Client: My target is the archaeal UPF0235 protein LFW1441_00406: MRFVVRVTPNAKETAFFMRDGVFCCRLKAKPLEGKANRELEETLSEALGKKVKIVRGAKSREKTCETDANEDDLKKIFDAGVAEPGQKGQ

My starting nanobody is: QVQLVESGGGSVQAGGSLRLSCAASGVTGRIDRMGWFRQAPGKQREFVAAIWEIDGSTYYADSVKGRFTITRDNAKNTMYLQMDSLKPEDTAVYYCNALIYSGENVKVKYWGQGTQVTVSS

The predicted pose of the binder on its target:
């Protein structure tokens, strides 16, 4: 599947969140010569347990990524509509 | 300060078992996910297993399915990895990983220092 993530480089901590319907990721890497892009791919691959590659927008803060992970796993990472504890359909 | 501390590593012969533990301390936010990653010398770090707080669901890398079991002790902020039927290719440094809330909707990623697992033939 393909998805868009907005990246904030040079952050104090690596973090995931949803803002205005957009998947957002803070990365520690400086925005220099692909360091942030490599960290994004590594960080998302670690979070999803599946390989993640940037396929579009390498020089943009909004990047298109591709992965074999499913949409529900993606939403869990970014907290995008994941049910609160005790609301997991039981 | 959030700290993740792994324990339970060691050496075993192929076919043996080990149980890893990861204790989280200094946690002020809710833990969203805990998991294990591993890194063999000269290789990239790879996902092993994860467990989610919201629904208790577990996920495993294909290479460990049916051999490894991840569990969590909610009362202790401690996660376990039971590793059975160990193979030499399971030899690696095993890292604990956690996503912990900072405020209402931001999840911060933390790593432990790692524990060595060595499986000899």
């Amino acid at each position: 599947m393909r998805f868009v993530v907005r990246v904030t480089p040079n952050a104090k901590e690596t973090a995931f969140f949803m803002r205005d319907g957009v998947f957002c990721c803070r990365l520690k890497a400086k925005p220099l010569e692909g360091k942030a892009n490599r960290e994004l791919e590594e960080t998302l691959s670690e979070a999803l347990g599946k390989k993640v590659k940037i396929v579009r927008g390498a020089k943009s803060r909004e990047k298109t990524c591709e992965t074999d992970a499913n949409e529900d796993d993606l939403k869990k990472i970014f907290d995008a509509g994941v049910a609160e504890p005790g609301q997991k359909g039981q | 300060q959030v700290q993740l501390v792994e324990s339970g590593g060691g050496s075993v012969q192929a076919g043996g078992s080990l149980r890893l533990s990861c204790a989280a301390s200094g946690v002020t936010g809710r833990i969203d996910r805990m998991g294990w990653f591993r890194q063999a010398p000269g290789k990239q770090r790879e996902f092993v297993a994860a467990i989610w707080e919201i629904d208790g669901s577990t996920y495993y890398a294909d290479s460990v399915k049916g051999r490894f079991t991840i569990t969590r002790d909610n009362a202790k902020n401690t996660m376990y990895l039971q590793m059975d039927s160990l193979k030499p290719e399971d030899t690696a440094v095993y890292y604990c990983n956690a996503l912990i809330y900072s405020g209402e909707n931001v999840k911060v990623k933390y790593w432990g220092q790692g524990t060595q697992v060595t499986v000899s033939s």

Where do they meet?

Consultant: The structures and binding effects are all predictions, so they may be mistaken. Numbering runs sequentially along each chain, without an antibody scheme. The binder's CDR3 pairs backbone to backbone with target T14 and F16, while CDR2 gathers around the target helix bearing D73, K76 and I77. CDR1 and framework aromatics meet target E46, A47 and G49.

Client: What does the binder mutation R33→V do?

Consultant: That design is expected to be a much weaker binder. R33 in CDR1 hydrogen-bonds to the backbone of target A47. Valine's side chain cannot donate that bond, which may be why no reliable complex emerges.

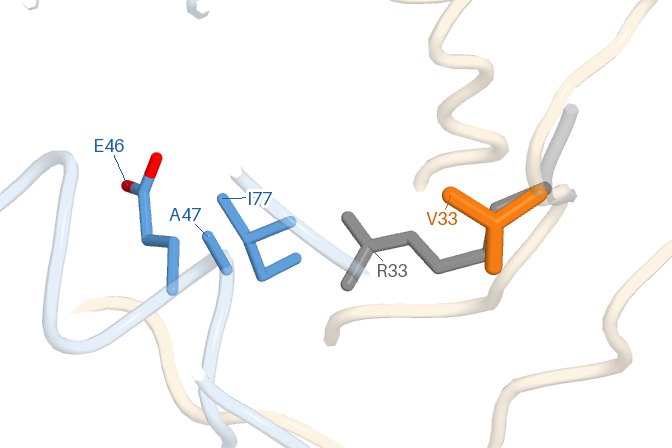
R33→V overlaid on the parent pose near target E46, A47 and I77, with the old side chain gray, the new one orange and target residues blue. Only one of the repeated predictions is pictured each time, with dashes for its possible hydrogen bonds; the text counts only contacts that most of the models share.

Client: What about V106→E, K107→R and V108→N in CDR3?

Consultant: Predicted affinity decreases sharply, and the binder's placement becomes uncertain. The valines rest against target F17 and E13, while K107 hydrogen-bonds to the backbone of target F16, K76 and I77. Polar replacements may spoil the valines' packing, and arginine may fit poorly, but the effects cannot be separated.

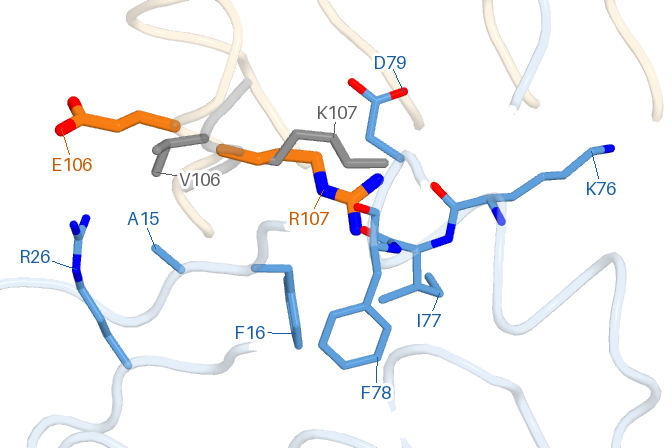
K107→R and V106→E overlaid on the parent pose near target F16, R26, K76 and I77.

Client: And D55→N, Y59→H and E104→K?

Consultant: They are expected to hurt badly, leaving no dependable binding mode. In CDR2, D55 forms a salt bridge with target K76, and Y59 hydrogen-bonds to target D73 and K76. Removing the charge and shortening the ring plausibly unravel that network. E104 has no lasting contact.

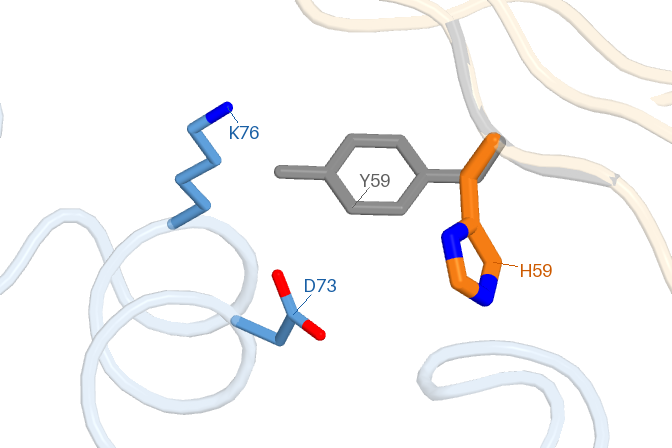
Y59→H overlaid on the parent pose beside target D73 and K76.

Client: How do R33→E, I54→V and L99→S fare?

Consultant: They come out far behind in the prediction, with no clear docking. Glutamate cannot replace arginine's bond to target A47, valine has less reach toward target E84, and serine lacks the hydrophobic bulk that L99 sets against target F16. Any of these could matter.

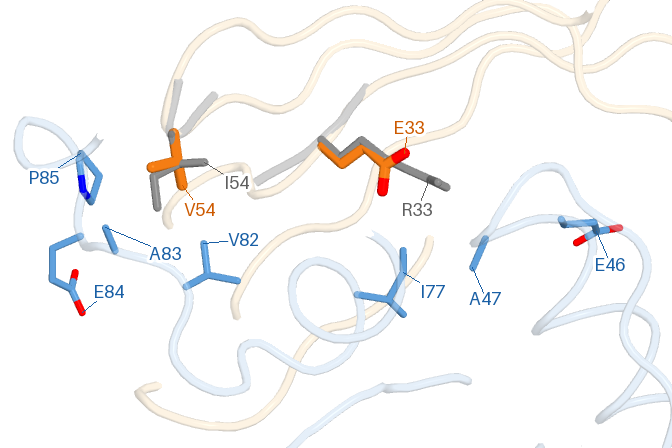
R33→E and I54→V overlaid on the parent pose near target E46, A47 and E84.

Client: Take G56→S, Y59→L and L99→K.

Consultant: This is expected to be a far weaker binder, of uncertain orientation. G56 has no regular partner, but leucine gives up the Y59 hydrogen bonds, and lysine would put a charge beside target F16. Both are plausible costs.

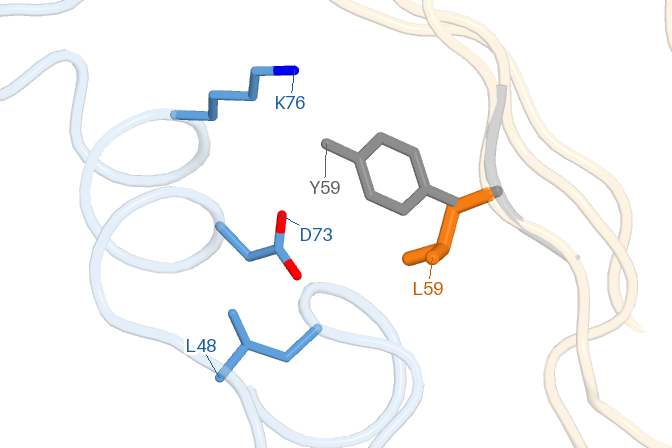
Y59→L overlaid on the parent pose near target L48, D73 and K76.

Client: What about R30→Q alone?

Consultant: Predicted affinity decreases greatly, and no convincing complex forms. This CDR1 arginine has no persistent contact with the target, so the contacts don't explain the result.

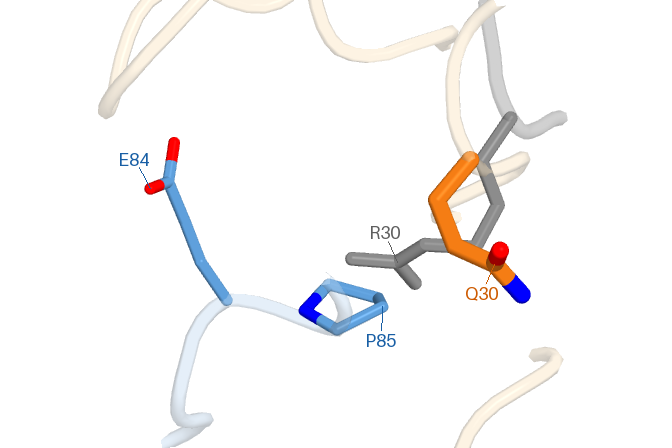
R30→Q with target E84 and P85.

Client: And V106→I with K109→R?

Consultant: The pair is expected to hurt severely. V106 lies against target F17, while K109 pairs with the backbone of target T14 and forms a salt bridge with target E46. Both mutations preserve chemical character, so added bulk may be responsible, but the modelled complex is too uncertain to tell.

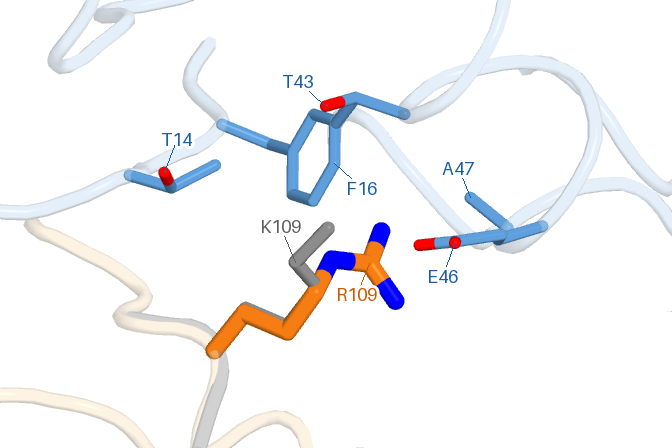
K109→R overlaid on the parent pose near target T14, F16 and E46.

Client: What happens with R30→G, Y59→F and K107→L?

Consultant: The design falls far behind in the prediction and has no settled placement. Phenylalanine lacks the Y59 hydroxyl, and leucine's side chain cannot hydrogen-bond to the backbone of target K76 and I77. Losing R30 may also contribute.

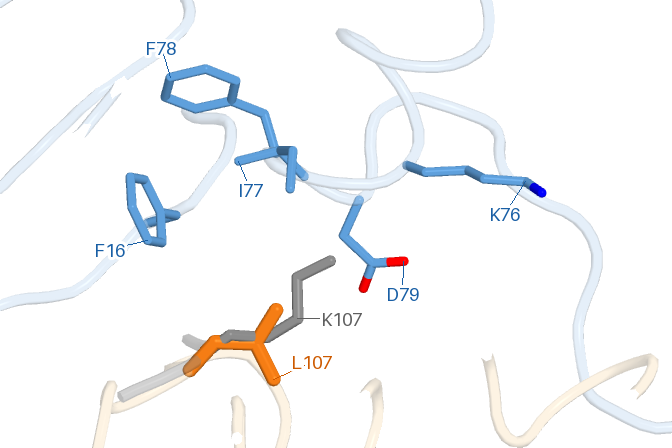
K107→L overlaid on the parent pose near target F16, K76 and I77.

Client: How about I54→L and S57→Y?

Consultant: A much weaker binder is expected, again without a trustworthy structure. I54 touches target E84, and the small S57 hydrogen-bonds to target K76, where a tyrosine may be too large. The starting design is still the parent sequence.

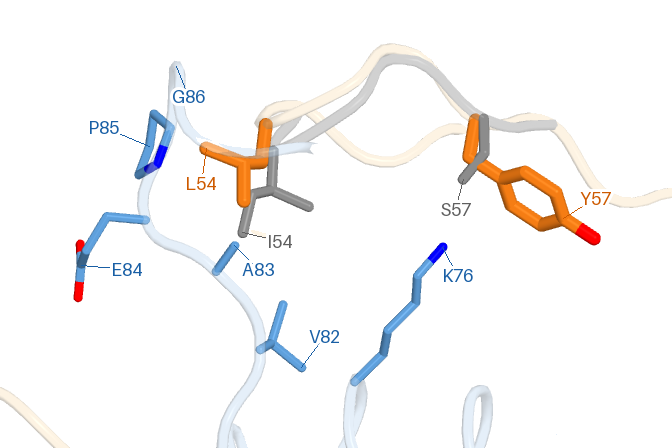
I54→L and S57→Y overlaid on the parent pose near target K76 and E84.

Client: What about W52→F, K107→Q and K109→M?

Consultant: Predicted affinity increases, and this becomes the parent sequence. F52 keeps tryptophan's packing against target K76 and I77. Q107 retains lysine's hydrogen bonds and rests on target A80 instead of D79. M109 gives up the salt bridge to target E46, keeps the backbone pairing, and gains target F16 and A47, suggesting that this spot suits a flexible hydrophobic chain.

Elsewhere, binder R30 and R33 gain bonds to the backbone of target A80 and E46 respectively, and L99 reaches target I77. No single mutation can take the credit.

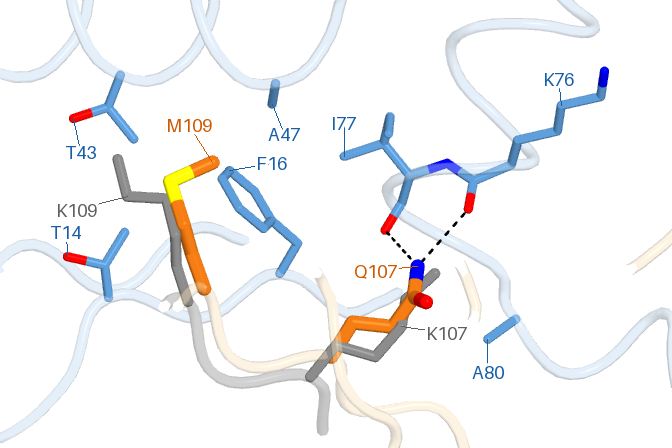
K107→Q and K109→M with target T14, F16, A47, K76, I77 and A80.

Client: And D32→N?

Consultant: It is expected to help and joins the parent sequence. D32 in CDR1 only grazes target A80, whereas asparagine hydrogen-bonds to the backbone of target K76. An amide can donate to a carbonyl where a carboxylate cannot, which probably outweighs the loss of binder R30's bond to target A80.

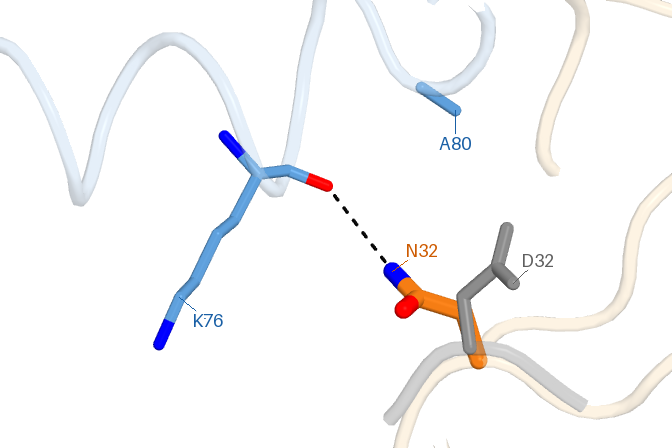
D32→N with target K76 and A80.

Client: What do I54→R and N105→S do?

Consultant: Predicted affinity is about the same, so neither is kept. I54 has no stable contact in this parent, and arginine adds a salt bridge to target E84. Binder position 105 stays marginal, while M109 gains contact with target E46. The new salt bridge may barely repay the cost of shedding water.

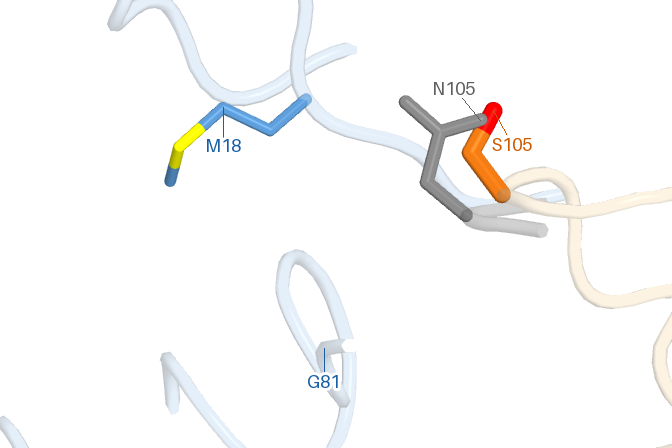
N105→S with target M18 and G81.

Client: How about L99→I with N105→G?

Consultant: This design comes out ahead in the prediction and becomes the parent sequence. Binder residue 99 shifts from target F16 and I77 to A47 and I77, so isoleucine's branching may fit better between the helices. Glycine, like asparagine, only brushes the target, though it could ease the CDR3 turn. Either may be responsible.

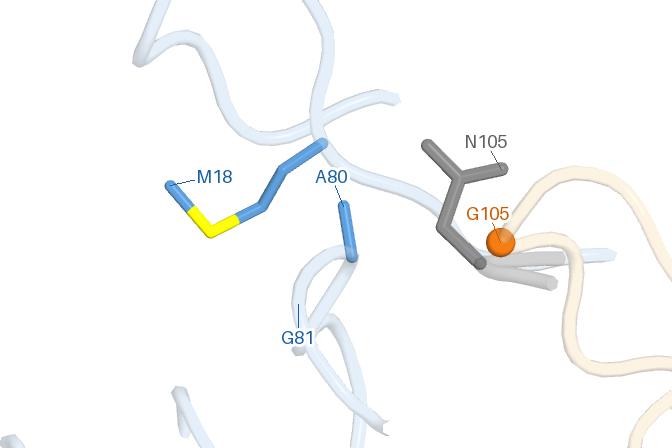
N105→G with target M18, A80 and G81.

Client: And F52→W, G105→N and M109→R?

Consultant: Together they are expected to hurt greatly, and the docking becomes unreliable. Tryptophan restores a larger ring by target K76 and I77, asparagine removes glycine's flexibility, and arginine brings charge where methionine meets target F16 and A47. The cost may be shared.

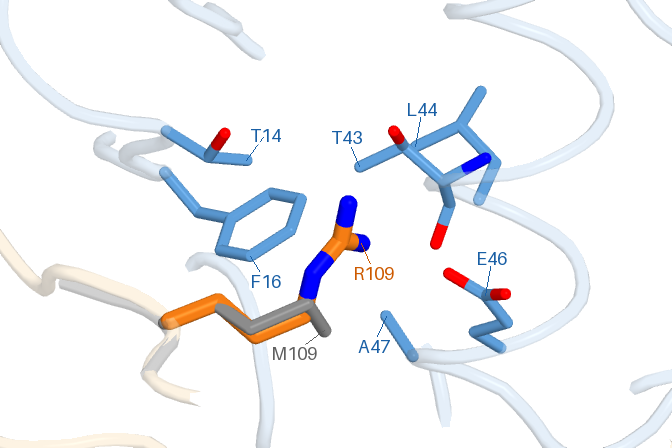
M109→R overlaid on the parent pose near target T14, F16, E46 and A47.

Client: What about I99→L with M109→R?

Consultant: That is expected to be a weaker binder, so the parent sequence stays. R109 hydrogen-bonds to target T14 and forms a salt bridge with target E46, but loses methionine's contacts with target F16 and A47. L99 also leaves target A47 for F16. Nonpolar packing here seems worth more than the charge pair.

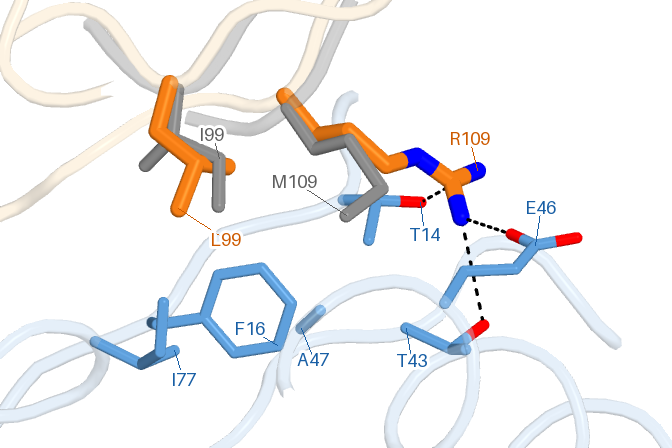
M109→R and I99→L with target T14, F16, E46, A47 and I77.

Client: How do Y101→P and V106→I fare?

Consultant: Predicted affinity increases, and both enter the parent sequence. Y101 only skims target V82 and E84, and proline makes no consistent contact. I106 lies on target F17 just as valine does, so the contacts explain little. Proline may stiffen CDR3, or isoleucine may cover the ring better, although V106→I also appears in a much poorer prediction alongside K109→R.

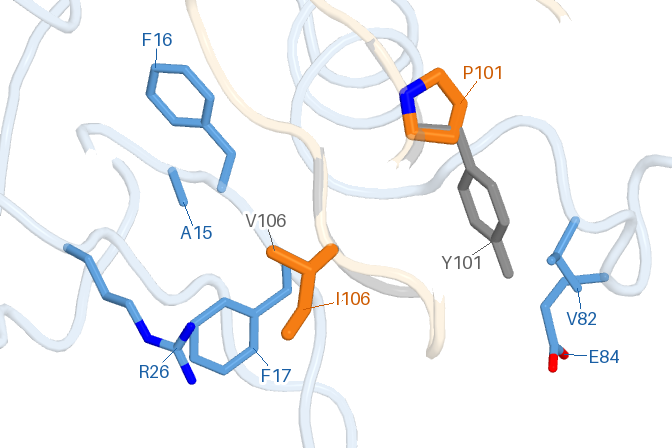
V106→I and Y101→P with target F17, V82 and E84.

Client: And N32→Y, I54→Y and S57→Y?

Consultant: They come out far behind in the prediction and are dropped. Y32 trades the bond to target K76 for one to A80, with packing against target A80 and A83. Y54 touches target K76, as I54 does in this parent, but Y57 loses serine's bond to it. The large rings probably disrupt the polar network around that lysine.

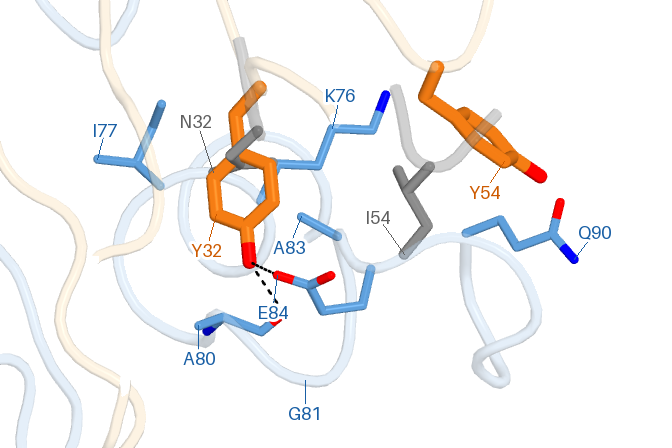
I54→Y and N32→Y with target K76, A80 and A83.

Client: Which design is best overall?

Consultant: The one carrying D32→N, W52→F, L99→I, Y101→P, N105→G, V106→I, K107→Q and K109→M. It is expected to be a much stronger binder than the start, with a confidently modelled interface. Its sequence is: QVQLVESGGGSVQAGGSLRLSCAASGVTGRINRMGWFRQAPGKQREFVAAIFEIDGSTYYADSVKGRFTITRDNAKNTMYLQMDSLKPEDTAVYYCNAIIPSGEGIQVMYWGQGTQVTVSS

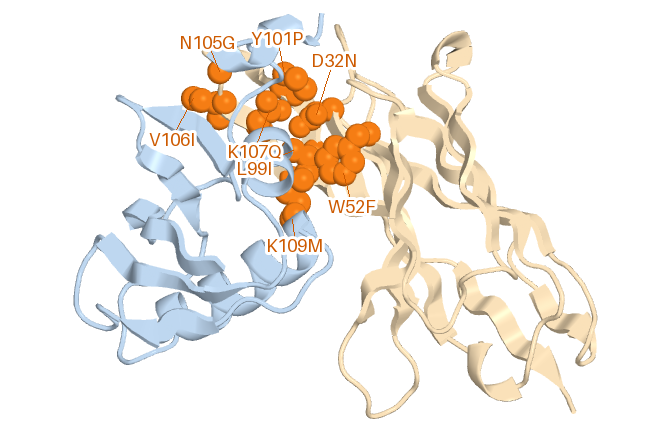
The final complex, with the target pale blue, the binder pale orange and side chains that differ from the start as orange spheres.

Client: So what does this target want from a binder?

Consultant: The predictions favor surrounding target K76 with polar partners: the binder's N32 amide, D55 carboxylate, and S57 and Y59 hydroxyls, with F52 and I54 packed alongside. They favor CDR3 backbone pairing through Q107 and M109 to target F16 and T14. Hydrophobic I99 and M109 cover target F16 and A47, and I106 covers target F17. Binder R33 bonds to the backbone of target E46 and A47, while framework F37, R45 and W111 surround that glutamate.

They disfavor designs that put arginine at binder position 109, a polar side chain at 99 or tyrosine at 57. In the starting background, every design replacing R33, Y59 or even the apparently idle R30 also fares poorly. Most of these warnings come from combined mutations, so only those for R30 and R33 rest on single changes.